Q: The target is ferredoxin from Novispirillum itersonii.

Target sequence: MDREGLPPDGVRPFVFLEEALKPLGLCLRGGFTLTETDGLGEGSLLLVGSVGSALWSVAPQQFRAVDDPLDDWTRRVIDPLAARCGARVLYPFAGPPFYPFQHWLRRALGLHPSPTGLLMDPVYGLWHALRAALILPVPWSEPPPAAHPSPCETCEDKPCLSVCPVQAITPAGPQPHRCAAELTGLDRGRCVPQGCLARQACPVGRTDRYPTAQQAFHQRAFLRLIS

Starting nanobody, numbered sequentially along the chain: QVQLQESGGGLVQAGGSLRLSCAASGTDLSGSNNGWYRQAPGKEREFVATIYIKGKTIYADSVKGRFTISRDNAKNTVYLQMNSLKPEDTAVYYCAVIEYLFADSPDYEFYWGQGTQVTVSS

Predicted complex (target, then binder):
Amino acid sequence: MDREGLPPDGVRPFVFLEEALKPLGLCLRGGFTLTETDGLGEGSLLLVGSVGSALWSVAPQQFRAVDDPLDDWTRRVIDPLAARCGARVLYPFAGPPFYPFQHWLRRALGLHPSPTGLLMDPVYGLWHALRAALILPVPWSEPPPAAHPSPCETCEDKPCLSVCPVQAITPAGPQPHRCAAELTGLDRGRCVPQGCLARQACPVGRTDRYPTAQQAFHQRAFLRLIS
Amino acid sequence: QVQLQESGGGLVQAGGSLRLSCAASGTDLSGSNNGWYRQAPGKEREFVATIYIKGKTIYADSVKGRFTISRDNAKNTVYLQMNSLKPEDTAVYYCAVIEYLFADSPDYEFYWGQGTQVTVSS
């Protein structure tokens, strides 16, 4: 950082952002150059997220007493960084308008959907999340992601397909209406205090699995989102 | 595979009304948030209206009080009633379906229709 808080000459904003994000339990999850079909102007789009429970070891200590404390925290830590590097910021939780963050992550990292609908990371499994996108006025200069086979292609048991009590996870893809009907009905089941059984059943990335408290926190947020 | 088919666009005089429809196949709209977006030539695509799974609605300020979003789950169709149309409403209107399973990340599936042209003449 130079004395005005801007990246030094010749240093890419990606390095500055990665270093600034790390103590927050956040990281860059790739990026790409925007095209006209994206409808977001010119520049590059960078994805900001968390892998494993890195976010949960930092963010809850700084929550305020608000309805969506993680979203509140995310804005408080990302907005200043975006301002310092001249970035426009988009948040997946700030909709409407809604943006196709999952499609962006596929472009940025070459990940493939799992039967749950979550993108499969070969290291972290299903235990990763996006918190923001930053649009910078500079082009993306990283090479395209290497092709990765999905771990799901060699997963024999596919336990994610069998453990959901309402069969919301199927070989043809997720059935969100079944999940929404269960969670908004009179019997909310075990998924709210315990987290999603299908997500937990995935054998990839078990060491990065969110703690139960984090999973329950996200399920309560999901209920507010679909209410 | 999810497909969205918009209809109901056309040419209308300022002050007039149109009703847009978006029929969905390959997904059940009762499990998703639905919305309308629009894009005028040379402008970014902008939000118009959304209806949440439980029926809550949110509108862009520019259309509030004039446009009404609704959904018929039995017909798997979302509607946009547009009243008191202005030349500034001229755009291609896109239906959007947003499906959620997980709130900790942007894991929702986002689908667009092909769009329907609305032209409001002065």

A: Every structure and binding effect discussed here is a computational prediction, not a measurement.

Q: The first design is K54A+Y100I. The binder's Lys54, in CDR2, rests against target Ser227, and its Tyr100, in CDR3, against Phe222 and Leu225. Does the pair disrupt association with the target?

A: Yes, predicted association is weaker, so the starting nanobody remains the current lead. Ala54 has no stable contact, and Ile100 keeps Phe222 but loses Leu225. The smaller side chains probably cover less of the target, though either could be responsible.

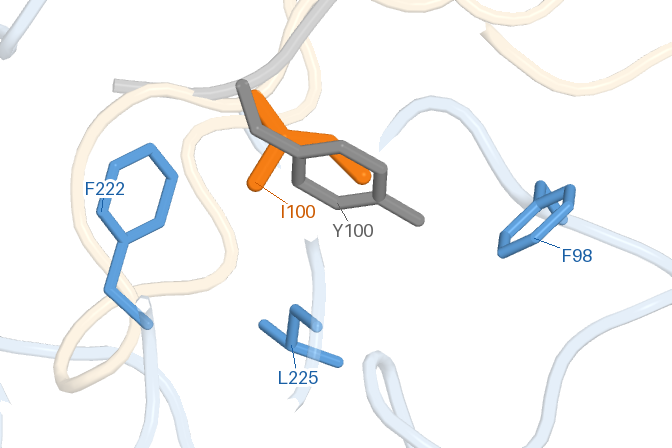
Y100I beside target Phe222 and Leu225, with the old side chain gray, the new one orange and target residues blue. Dashes in these pictures mark polar contacts in a single prediction; the text follows the consensus of the predictions, so the two can differ.

Q: Explain what K54L does to binding by itself, replacing the lysine next to target Ser227.

A: It is predicted to impair binding and is dropped. Leu54 touches both Ile226 and Ser227 of the target, but binder Asp28 and Thr50 lose their contacts. Since alanine also appears in a weaker design, this spot may prefer lysine's long, polar side chain.

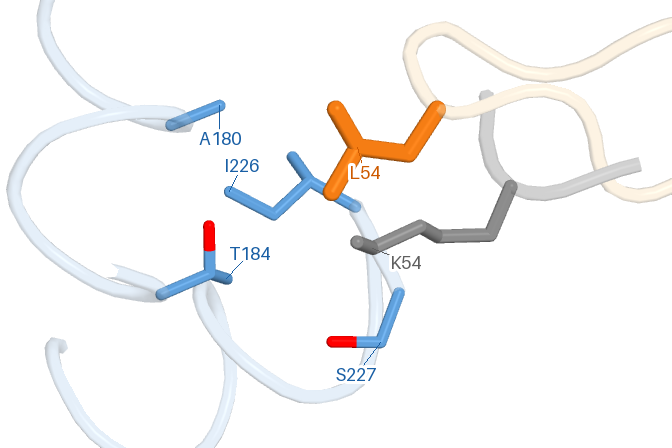
K54L near target Ile226 and Ser227.

Q: In CDR3, Ala103 touches target Ala221 and Phe222, while Phe110 lies against target Phe98 and Pro100. Give me a call on A103I+F110K: keep, cut, or indifferent?

A: Cut; modelled binding worsens. Ile103 adds target His218, but Lys110 leaves both of the ring's partners and only grazes Pro174. Putting a charge by that nonpolar patch is a plausible cause, although the two substitutions are not separated.

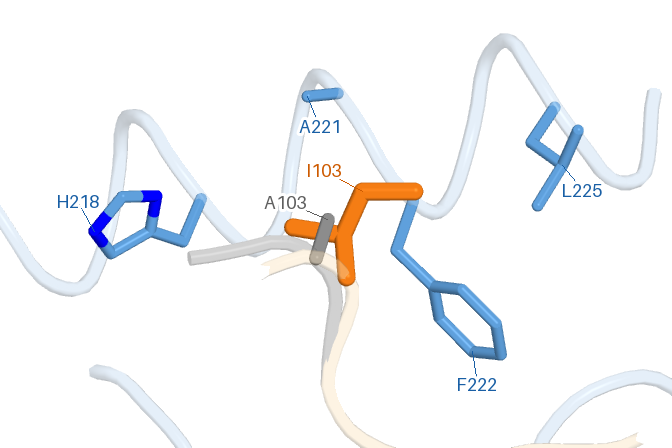
A103I with target His218, Ala221 and Phe222.

Q: Y100D+F110L replaces two binder rings, one on target Phe222 and Leu225, the other on Phe98 and Pro100. Does that disrupt association?

A: Yes, computed association suffers, and the current lead stands. Asp100 hardly reaches Phe222, whereas Leu110 sits against target Phe98, Tyr99 and Pro100. Suspicion falls mainly on the aspartate, which is short and charged where the target is hydrophobic.

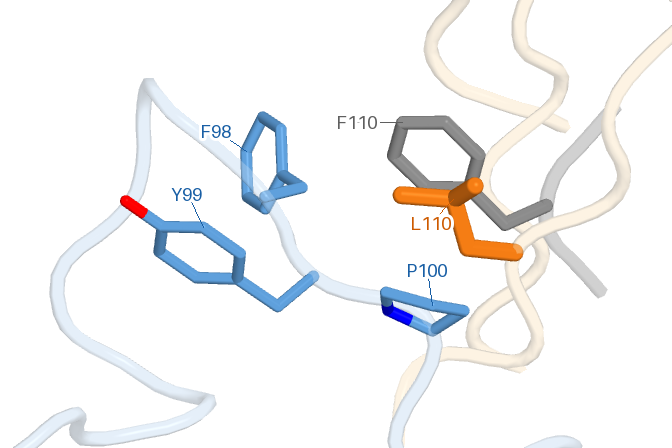
F110L against target Phe98, Tyr99 and Pro100.

Q: Binder Phe102, in CDR3, contacts target Thr116, Leu118, Cys196 and Arg199, and Phe110 still lies on Phe98 and Pro100. Explain what F102G+F110L does to binding.

A: It enhances predicted binding, making this the current lead. Gly102 merely brushes target Phe222, Leu110 touches Tyr99 and Pro100, and binder Asp104 gains target Ala129. With so much packing given up, the contacts don't explain the gain. Glycine may let the loop settle more comfortably, but neither substitution is tested alone.

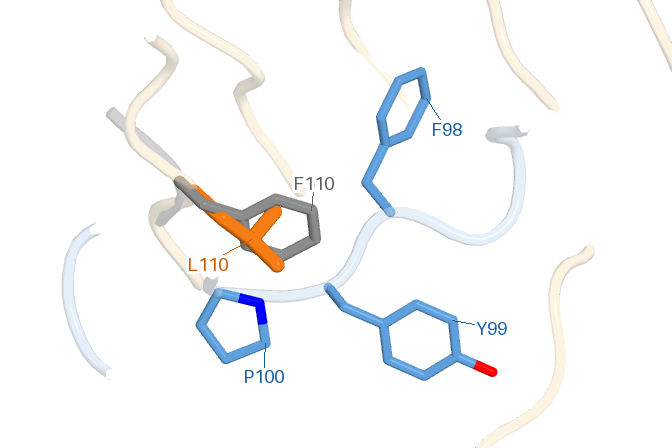
F110L alongside target Phe98, Tyr99 and Pro100.

Q: Gly31, in CDR1, only skims target His177. What is your call on G31F: keep, cut, or indifferent?

A: Keep; binding is predicted to improve, and Phe31 joins the current lead. Its ring lies against target His177, Ala180 and Ala181. Alanines leave room on a helix face, and the ring probably covers nonpolar surface that glycine cannot reach.

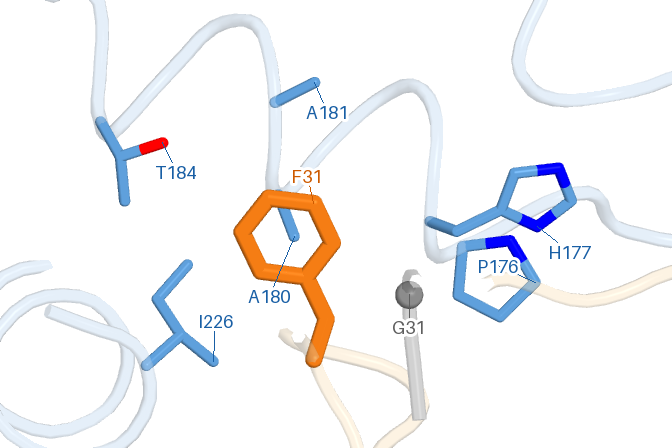
G31F by target His177, Ala180 and Ala181.

Q: In CDR3, Glu99 leans on target Pro176, and Ala103 now lightly touches Leu118, Arg199, His218 and Gln219. Does E99V+A103F disrupt association?

A: No, modelled association is about the same, so neither is carried forward. Phe103 takes up target Thr116, Leu118, Cys196 and Arg199, the former partners of binder Phe102. Val99 scarcely meets Pro176, and binder Lys54 loses a hydrogen bond to the target's Ser227 backbone. Gains and losses may cancel, or filling that site may simply be worth little.

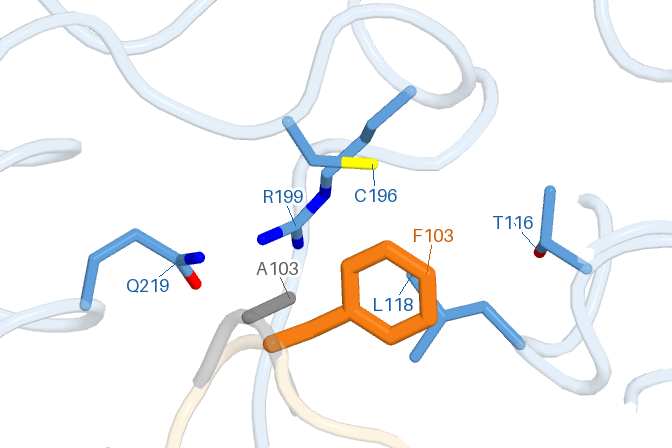
A103F among target Thr116, Leu118, Cys196 and Arg199.

Q: In the current lead, Leu110 contacts target Pro100. Explain what L110Y does to binding.

A: It greatly impairs predicted binding, so leucine stays. Tyr110 touches target Phe98, Tyr99 and Pro100, but elsewhere binder Asp28 loses His177, Phe31 loses Ala181, and Tyr52 loses its hydrogen bond to Gly95. The bulkier ring may shift the whole nanobody, making local contacts at the expense of distant ones.

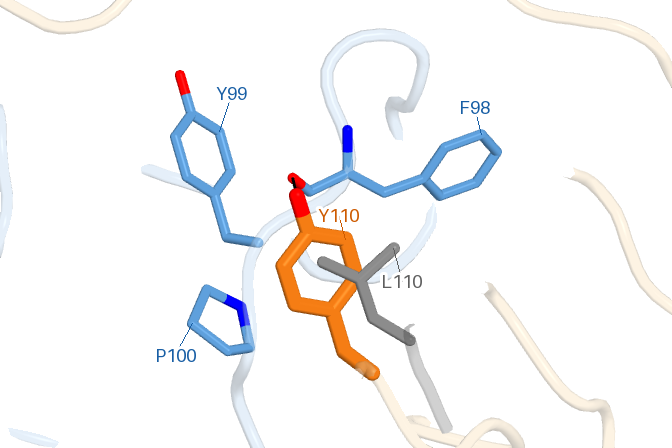
L110Y with target Phe98, Tyr99 and Pro100.

Q: Ile58, in CDR2, sits against target Pro96. Keep, cut, or indifferent on I58Y?

A: Indifferent; computed binding is essentially flat, and isoleucine is retained. Tyr58 meets the same proline and finds no new partner. Either side chain seems to supply enough nonpolar surface there.

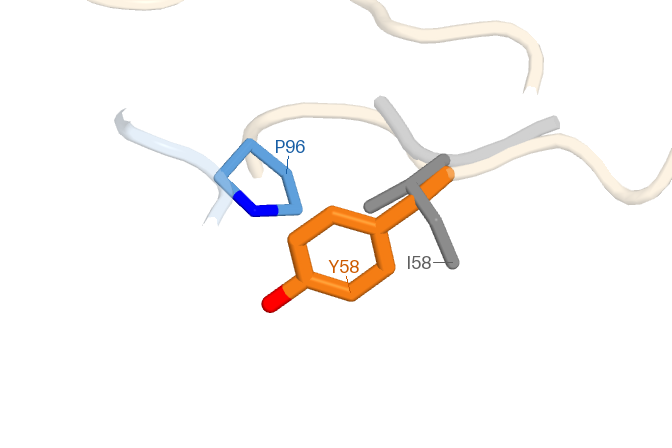
I58Y next to target Pro96.

Q: Tyr52, in CDR2, hydrogen-bonds to the backbone of target Gly95, and binder Glu99 touches Pro176. Does Y52G+E99P disrupt association?

A: Yes, the predicted disruption is severe, and both are discarded. Neither new residue holds a lasting contact, and binder Ile53 comes away from target Ile226. Glycine removes the ring beside the target's proline-rich loop, while proline may distort the base of CDR3. Either or both could account for the drop.

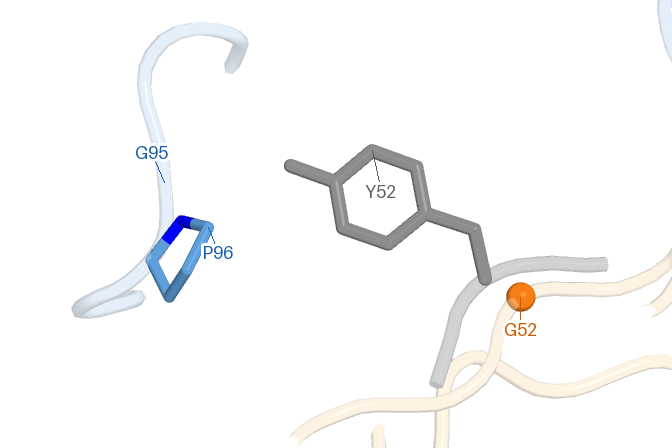
Y52G near target Gly95 and Pro96.

Q: The binder's Ile98, in CDR3, presses on the target's Phe98. Explain what I98N does to binding.

A: It is expected to impair binding and is not kept. Asn98 still touches the ring, but a polar amide is probably a poor partner for it. Contacts also shift elsewhere, with binder Phe31 trading target Ala181 for Pro176 and Ile226.

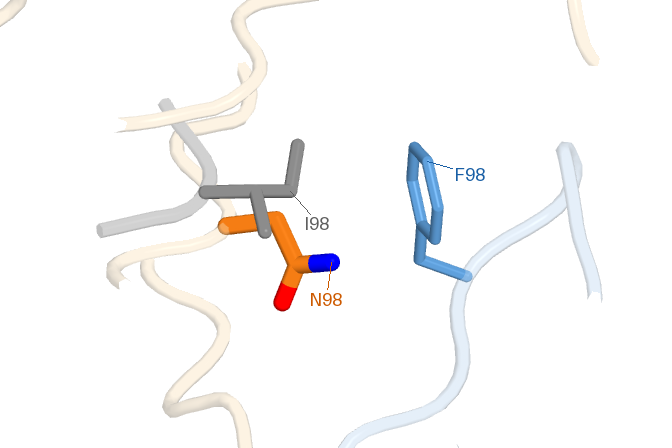
Binder I98N beside target Phe98.

Q: And your call on I98L, at that same contact with target Phe98?

A: Indifferent; predicted binding hardly moves, so the current lead is unchanged. Leu98 maintains the contact, and target Phe98 gains binder Tyr52 as a neighbour while losing Tyr108. Set beside asparagine, this suggests that hydrophobic character matters more here than exact branching.

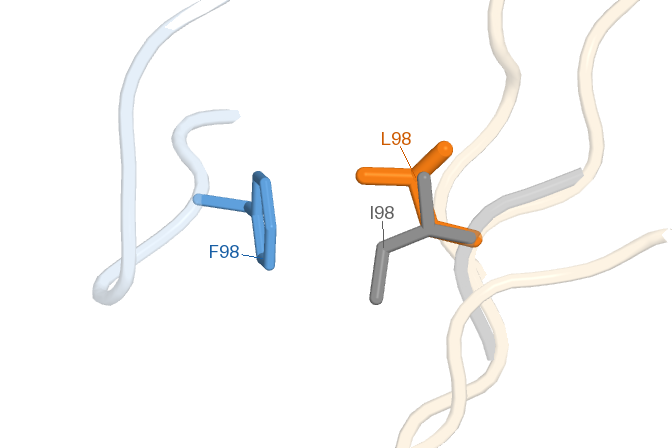
Binder I98L beside target Phe98.

Q: Binder Tyr52 bonds to the target's Gly95 backbone. Tyr108, in CDR3, bonds to the backbone of target Tyr99 and lies against Pro92 and Phe98. Does Y52D+Y108I disrupt association?

A: Yes, modelled association is much weaker, and the design is set aside. Asp52 has no steady partner and Ile108 retains only Phe98. Losing both backbone hydrogen bonds and the Pro92 contact probably explains it, though each substitution's share is unknown.

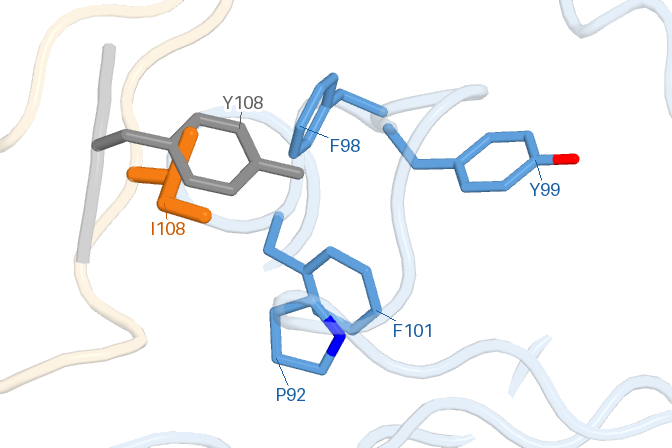
Y108I with target Pro92, Phe98 and Tyr99.

Q: Binder Asn33, in CDR1, and Ile98 both touch target Phe98, while Tyr52 has its bond to Gly95. Explain what N33T+Y52F+I98V does to binding.

A: It enhances computed binding, and all three enter the current lead. Thr33 and Val98 stay on target Phe98, joined by binder Leu110. Phe52 gives up the hydrogen bond and rests on target Pro96. A less polar surface may fit this loop better. No single substitution can take the credit, but the Tyr52 hydroxyl appears dispensable in this combination.

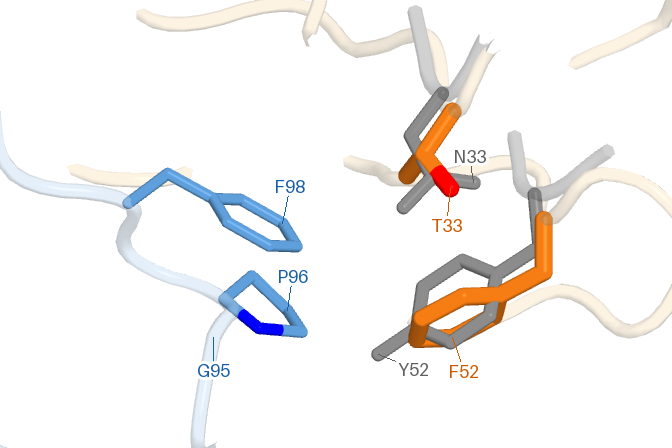
Y52F and N33T around target Gly95, Pro96 and Phe98.

Q: Asp28, in CDR1, contacts target His177. Give me a call on D28N: keep, cut, or indifferent?

A: Indifferent; expected binding is about level, so aspartate stays. Asn28 touches the same histidine, and binder Leu110 regains target Pro100. The negative charge apparently adds little.

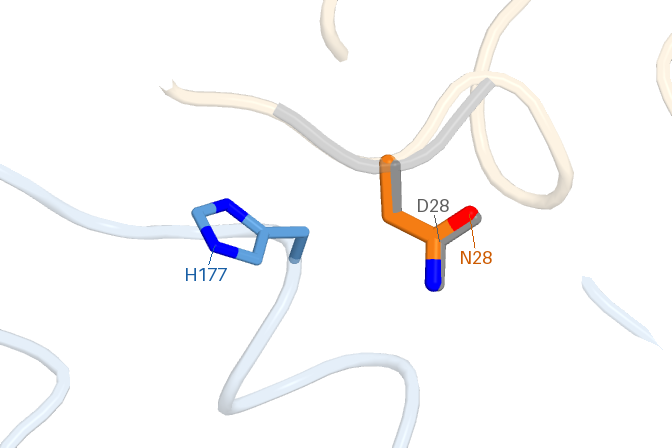
D28N next to target His177.

Q: Which design comes out best overall?

A: The one carrying G31F+N33T+Y52F+I98V+F102G+F110L. It is predicted to bind far better than the starting nanobody, and its interface is modelled with confidence.

Final sequence: QVQLQESGGGLVQAGGSLRLSCAASGTDLSFSTNGWYRQAPGKEREFVATIFIKGKTIYADSVKGRFTISRDNAKNTVYLQMNSLKPEDTAVYYCAVVEYLGADSPDYELYWGQGTQVTVSS

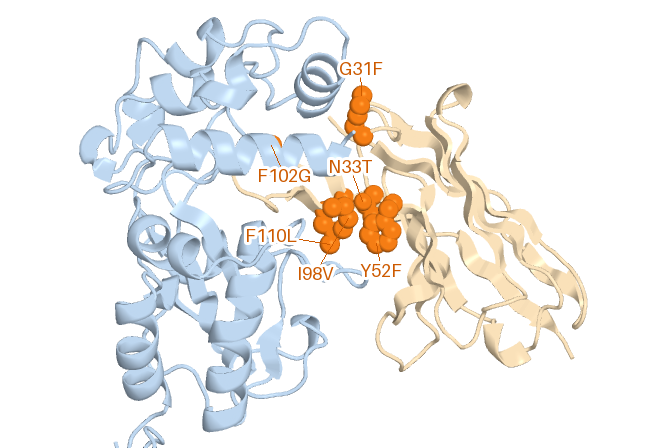
The whole final complex, with the target pale blue, the binder pale orange and side chains that differ from the start as orange spheres.

Q: What does this target want from a binder?

A: The predictions favor closely fitted, mostly nonpolar packing on the target loop from Pro96 to Pro100. Binder Phe47, Thr50, Phe52 and Ile58 gather around Pro96, while Thr33, Val98, Tyr108 and Leu110 surround target Phe98. The preferred designs have an aromatic ring at binder position 52 and aliphatic side chains at 98 and 110, with Tyr37 and Tyr108 hydrogen-bonding to the loop's backbone.

On the target's helices, they favor phenylalanine at binder position 31, against His177, Ala180 and Ala181, and keeping Tyr100 against Phe222 and Leu225. Binder Lys54 hydrogen-bonds to the backbone of target Arg224 and Ser227. Binder Asp104 forms a salt bridge with Arg199 and a hydrogen bond with Tyr210, though no substitution tests its importance. Positions 28 and 58 tolerate the alternatives tried, and 102 can be glycine, at least alongside Leu110.

In the binder, the predictions argue against leucine at 54, asparagine at 98 and especially tyrosine at 110. Less certainly, because the evidence comes from paired substitutions, they discourage removing the rings at 52, 100 and 108 or placing a charge at 52, 100 or 110. A side chain that touches more of the target is not favored for that reason alone, particularly when contacts elsewhere are lost.